Designing a nanobody against a 4'-phosphopantetheinyl transferase domain-containing protein

The target is a 4'-phosphopantetheinyl transferase domain-containing protein from Cyanobacteriota.

Target sequence: MTDKSWKFYNPTSDRTLTLVEVDSLPAIDEERYFTLAERNSFERGERRLQHLGGRLAAKQSILSYMPELSHQDVEIRRLPCGAPAVAFSPRGQITAADVGFGEWLLSISHTSRYAAAWAIGKHN

Starting nanobody, numbered sequentially: QVQLQESGGGLVQAGGSLRLSCAASGRNVRLLAVAWFRQTPGKEREFVAAIILSDGRTLYADSVKGRLTISRGNAKNTVSLQMNVLKPDDTAVYYCAAGLIPGDDIGEYWGQGTQVTVSS

Co-folded model of the target and the binder:
Amino acid sequence: MTDKSWKFYNPTSDRTLTLVEVDSLPAIDEERYFTLAERNSFERGERRLQHLGGRLAAKQSILSYMPELSHQDVEIRRLPCGAPAVAFSPRGQITAADVGFGEWLLSISHTSRYAAAWAIGKHN
Amino acid sequence: QVQLQESGGGLVQAGGSLRLSCAASGRNVRLLAVAWFRQTPGKEREFVAAIILSDGRTLYADSVKGRLTISRGNAKNTVSLQMNVLKPDDTAVYYCAAGLIPGDDIGEYWGQGTQVTVSS
């Protein structure tokens, strides 16, 4: 059974933007949708669900270009400057290279209702 | 209410320059990120360049690197694409896409496109 406990939307067919409903996140299976490194990095407190949602939105946008990958293949990290960045599993690295993706730019933002991410991949 | 408009397209000789602009309008609009894409008839839409407005990070397609420059425009909520040493292969409709915050929401918007034609 592939029960999805959370909700997302792609407003356009290009799928560069993903919106995740923050209110759908409290029941999310974090072990399924986040890497161990991501789970160890989650902030505590008032903004936790927004931060989970932002990373999940970024993962969804990236996975839309490489649907054979899973959420465990795409890890969202934070650069020292605070900007989000993507790291791929070994399988994810091979897949991204095969479809021709190199560098990615990510932007993550939040409203009271949505966590949102833009993901833009450069084709080599 | 929110609109995204490209401008600056036109006809230019090979080796020439054009400056495209992408402007967001609407109440309480703030640009988060802008990407330019281009499309020729019969081909898939191609990524050209992107900028993240909060920190200025940029990304360019290999086919345009060193010839095109994406930057923040002079006017509020604008982004420019400076296009130098244009080639006939750069002929396409150029679209901007933007992540915006209108009021309390976040959205992705696309312009209608602006034609760039480079004659040999």

All structures and binding outcomes here are computed predictions, not measurements.

Round 1. What consequence does I52L, in the binder's CDR2, have for binding?

Result: Essentially none is predicted, so the starting design remains the current lead. Leucine rests against target strand residues L105 and S107 just as isoleucine does. Elsewhere, binder D104 gains a hydrogen bond to target S112, without evident benefit.

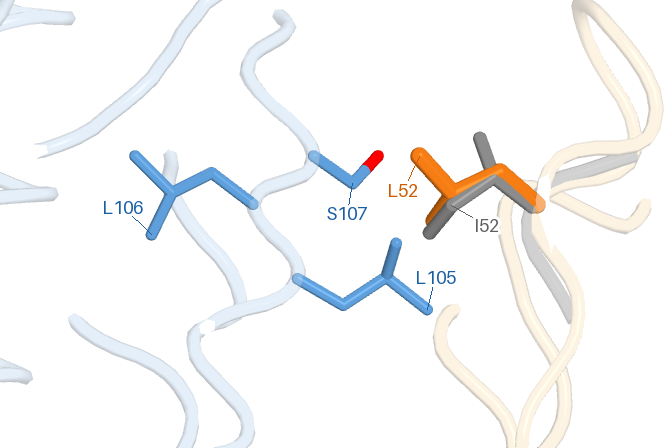
I52L, with the old side chain gray, the new one orange and target L105, L106 and S107 blue. The close-ups each come from a single predicted structure, whose polar contacts are dashed; the description keeps to bonds found in a majority of the models.

Round 2. How does A33F, in CDR1, affect complex formation?

Result: Formation is predicted to be strongly favoured, and this variant becomes the current lead. Both side chains meet target W118, but phenylalanine probably covers much more of its aromatic ring than a methyl group can. Binder L59 also reaches target I120.

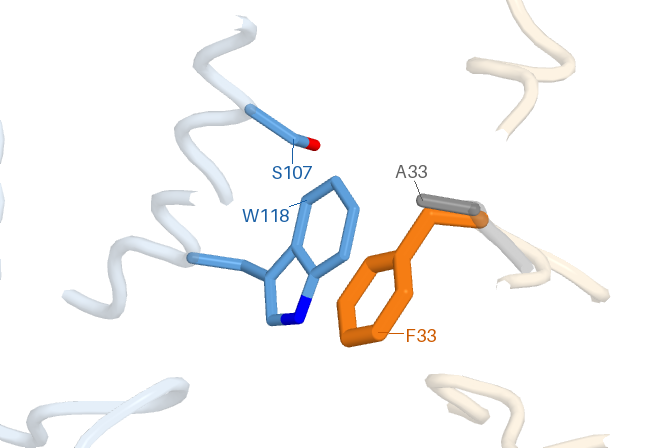
A33F beside target S107 and W118.

Round 3. Would you expect I52V with R57K, both in CDR2, to destabilise the complex?

Result: Yes, it is likely destabilised. Valine keeps target L105 and S107 but loses W118, which isoleucine reaches in the current lead. Lysine keeps target A83 but gives up arginine's contact with L105 and its hydrogen bond to the L106 backbone. Either edit could contribute.

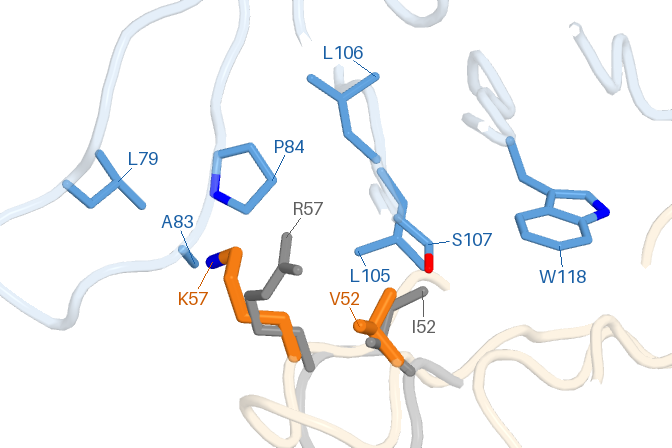
I52V and R57K among target A83, L105, L106, S107 and W118.

Round 4. Is complex formation favoured or disfavoured by R57Y?

Result: Strongly disfavoured, in the prediction. The variant has no reliable placement, so its contacts are unknown. A rigid tyrosine plausibly cannot copy arginine, which lies along target A83 and L105 while bonding to the L106 backbone.

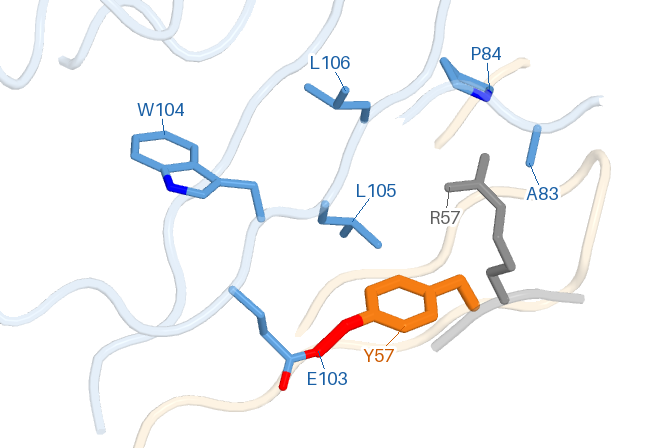
R57Y near target A83, L105 and L106.

Round 5. Does R57K alone weaken binding?

Result: Yes, predicted binding falls sharply, with no dependable bound structure. Positive charge is apparently not enough, and arginine's reach and hydrogen-bonding geometry may matter. The contacts do not explain why lysine does less harm alongside I52V.

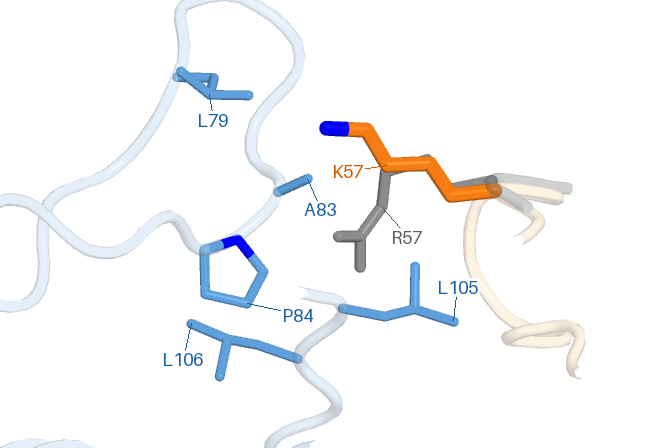
R57K with target L79, A83, L105 and L106.

Round 6. Is R57W a gain, a loss or neutral for binding?

Result: A large predicted loss, again with uncertain placement. Tryptophan's broad ring seems no substitute for arginine's flexible stem and its bond to the target backbone.

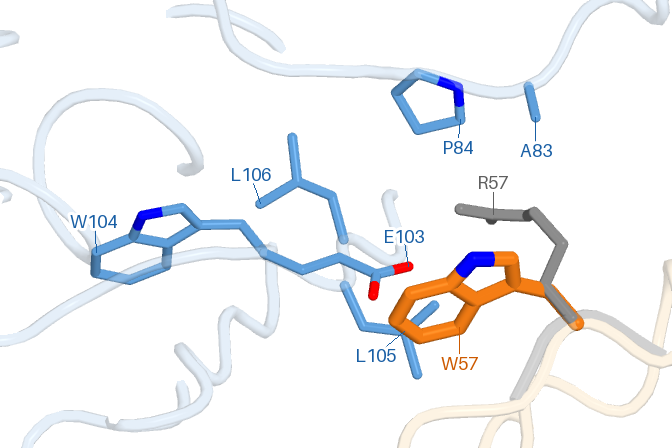
R57W overlaid on the earlier design's pose, near target A83, L105 and L106.

Round 7. What consequence does L32Y in CDR1, together with I52L, have for binding?

Result: Predicted binding becomes much weaker, and the new contacts cannot be trusted. Binder L32 only grazes target S109, while I52 meets target L105, S107 and W118. Tyrosine may be too bulky, but the earlier tolerance of I52L predates A33F, so neither edit can be singled out.

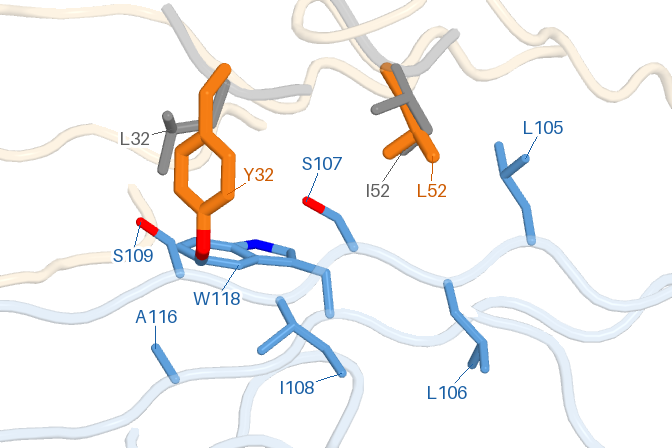
L32Y and I52L with target L105, S107, S109 and W118.

Round 8. What outcome would you predict for complex formation with L32I plus the CDR2 edit I51M?

Result: It is predicted to be about unaffected, and the current lead stays. Binder residue 32 now brushes target S107 and W118 as well as S109, and residue 51 still only skims target L105. Such light contacts may explain the tolerance. Binder L59 also picks up target W104.

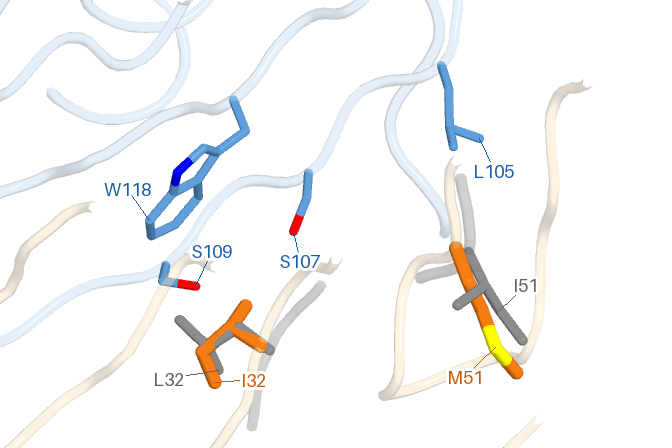
L32I and I51M near target L105, S107, S109 and W118.

Round 9. Would you expect F33V with L59T, in CDR1 and CDR2, to destabilise the complex?

Result: Yes, it is likely greatly destabilised. Valine still meets target W118, but where leucine spans target E103, L105, I120 and K122, threonine keeps only L105. The binder shifts, its R45 losing a salt bridge to target D14 and its E108 leaving target T12 and T16. New contacts, from binder A50 to target I120 and binder R57 to the target P84 backbone, apparently cannot offset shrinking two hydrophobic side chains.

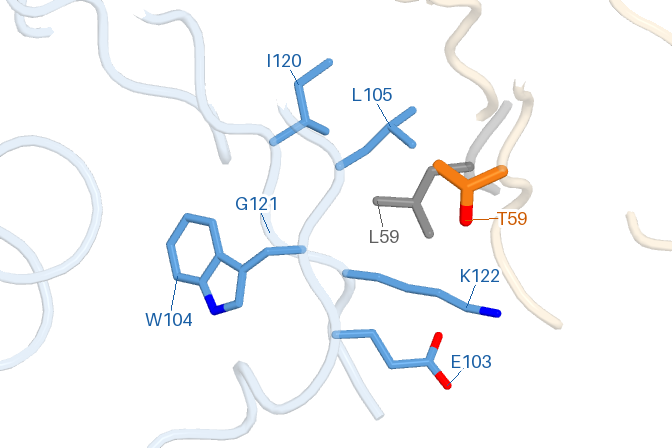
L59T with target E103, L105, I120 and K122.

Round 10. Is complex formation favoured or disfavoured by E108H, in CDR3?

Result: Disfavoured, as modelled. Histidine keeps glutamate's packing against target T12 and L17 but hydrogen-bonds to T12 instead of T16. The salt bridge from binder R45 to target D14 also disappears, and either change might contribute.

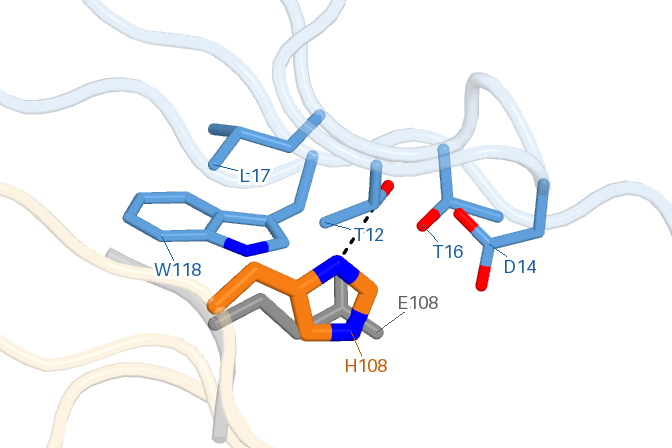
E108H beside target T12, D14, T16 and L17.

Round 11. Does D55V in CDR2, combined with I106M in CDR3, weaken binding?

Result: Yes, predicted binding is far weaker, with no trustworthy bound arrangement. Binder D55 hardly reaches target A83, whereas I106 nestles against target L19, T111 and A116. Position 106 has more packing to lose, but this pair cannot separate the effects.

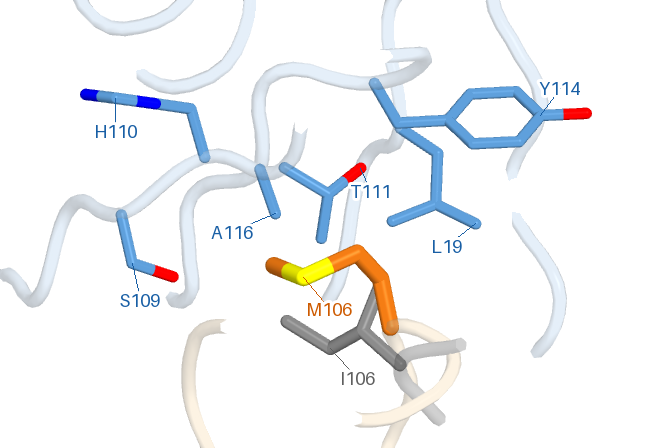
I106M with target L19, T111, Y114 and A116.

Round 12. Would you label I106M alone a gain, a loss or neutral?

Result: A large predicted loss, so this edit does harm without D55V. Its contacts cannot be assigned, but the target surface around L19, T111 and A116 probably suits compact, branched isoleucine better than long, flexible methionine.

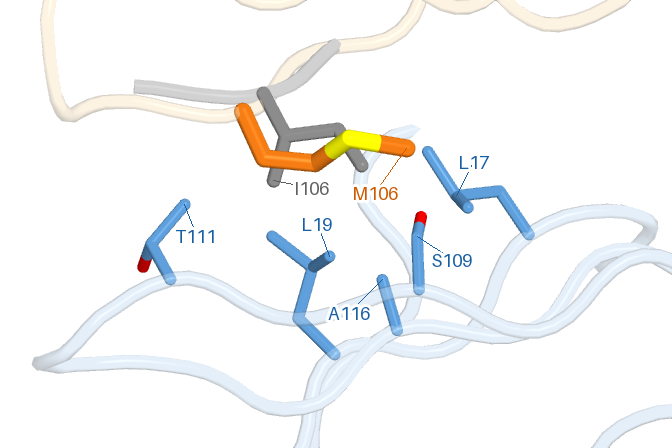
I106M near target L17, L19, T111 and A116.

Round 13. What consequence does L59F have for binding?

Result: Binding is expected to become much weaker, and no convincing complex emerges. Leucine fits among target E103, L105, I120 and K122, where a ring may be too large. The contacts lost with threonine suggest that smaller is no better.

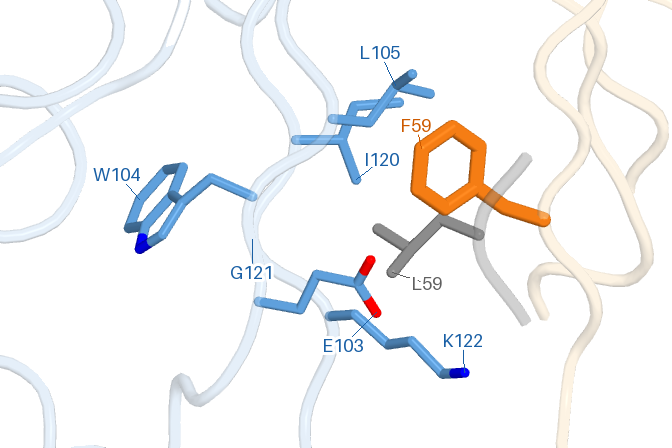
L59F among target E103, L105, I120 and K122.

Round 14. How does F33L affect complex formation?

Result: Formation is predicted to be disfavoured. Leucine keeps target W118 and adds I120, and binder I106 gains target H110, so lost partners do not explain the decline. An aromatic ring may simply pair better with the target's tryptophan.

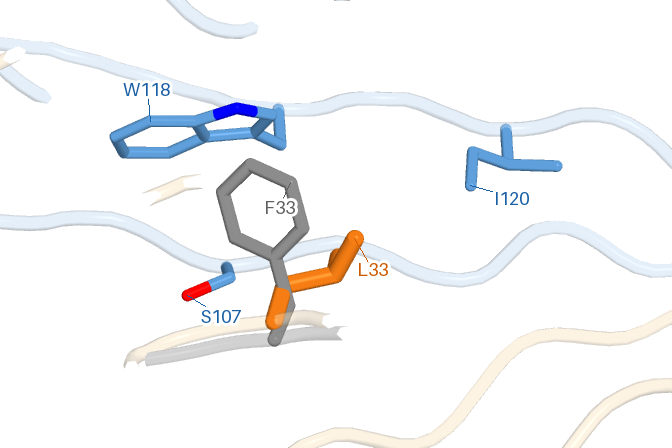
F33L beside target S107, W118 and I120.

Round 15. Would you expect A50L in CDR2, with I101Y in CDR3, to destabilise the complex?

Result: Yes, severe destabilisation is predicted, leaving the binder's position uncertain. Binder A50 already sits against target W118, while I101 has no consistent target partner. Leucine may crowd the interface, though tyrosine could also be responsible.

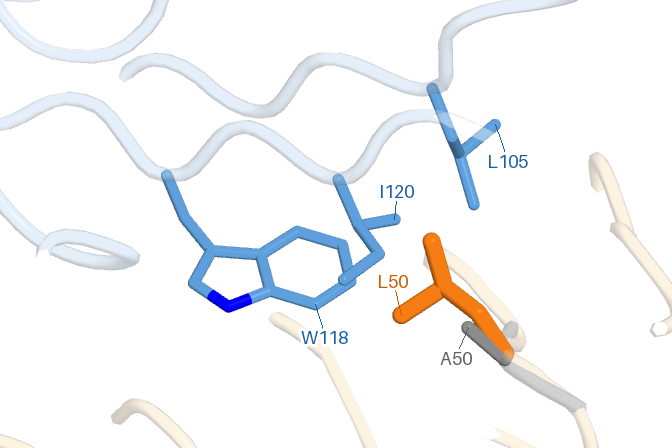
A50L overlaid on the earlier design's pose, with target L105, W118 and I120.

Round 16. Is complex formation favoured or disfavoured by I52T with E108Y?

Result: Favoured, in the prediction, and both edits join A33F in the current lead. Tyrosine gives up glutamate's hydrogen bond to target T16 but lies against T12, T16, L17 and W118. Threonine keeps target L105 and releases S107 and W118. Meanwhile, binder F33 spreads onto target L105 and S107, and binder I106 reaches target L17. Broader packing may outweigh the lost salt bridge between binder R45 and target D14, though neither edit can take sole credit.

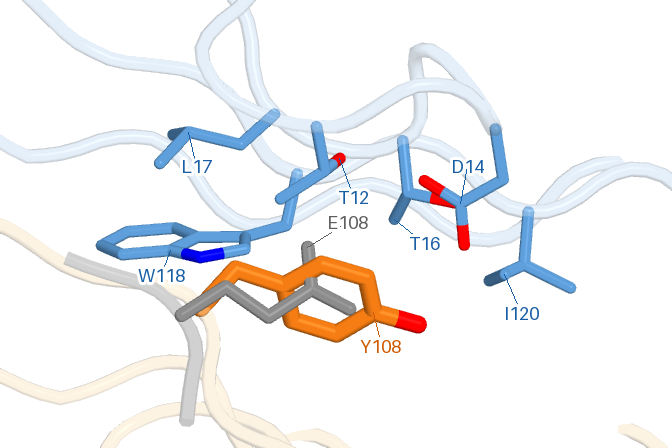
E108Y with target T12, T16, L17 and W118.

Round 17. Does D105V, in CDR3, weaken binding?

Result: No, predicted binding looks unaffected, and the edit is not kept. Aspartate only brushes target T111 and valine makes no lasting contact, so this position seems peripheral.

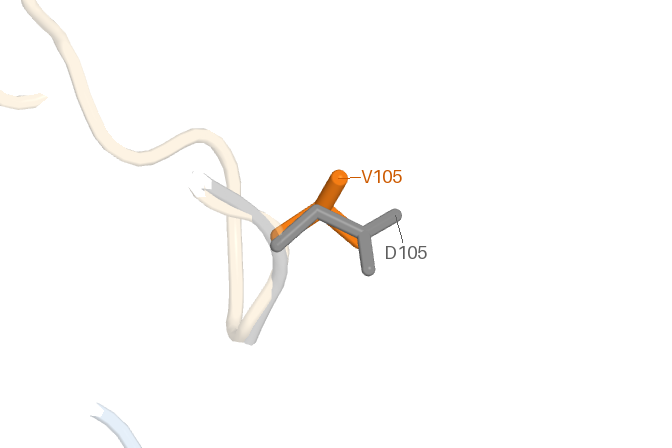
D105V, with no target residue close enough to draw.

Round 18. Is L100M, in CDR3, a gain, a loss or neutral for binding?

Result: A predicted gain, and the edit is kept. The contacts do not explain it: both side chains merely graze target W118, while binder D104 loses a hydrogen bond to target S112 and binder I106 leaves target H110.

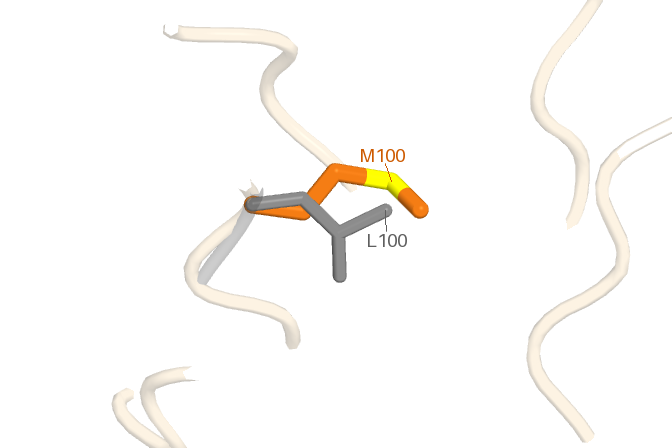
L100M, with no target residue near enough to show.

The best design carries A33F, I52T, L100M and E108Y, and is predicted to bind far better than the start, through a confidently modelled interface.

Final sequence: QVQLQESGGGLVQAGGSLRLSCAASGRNVRLLFVAWFRQTPGKEREFVAAITLSDGRTLYADSVKGRLTISRGNAKNTVSLQMNVLKPDDTAVYYCAAGMIPGDDIGYYWGQGTQVTVSS

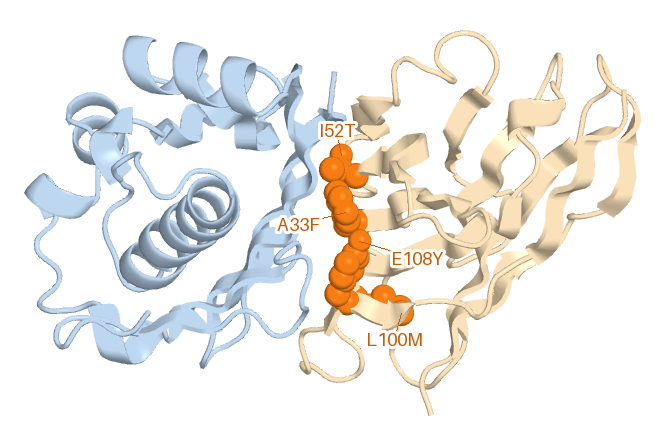
The whole final complex, with the target pale blue, the binder pale orange and the changed side chains as orange spheres.

The predictions favour a binder that closely covers the hydrophobic strand surface formed by target L17, L19, L105, W118 and I120. Binder position 33 does best with aromatic phenylalanine against target W118. Position 106 prefers branched isoleucine beside target L19 and A116, and position 59 a medium-sized leucine between target L105 and I120. Position 57 prefers arginine, which in the final model lies against target L79 and L105 without the earlier backbone bond, so its shape may count as much as its hydrogen bonding.

Tyrosine at binder position 108 and threonine at 52 are favoured as a pair, and methionine at 100 helps for unclear reasons. From the framework, F47 meets target I120 and D62 forms a salt bridge with target K122. The predictions argue against lysine or aromatics at 57, methionine at 106, phenylalanine at 59 and smaller side chains at 33. Added bulk at 32 or 50 and threonine at 59 are also suspect, though they appear only in paired edits.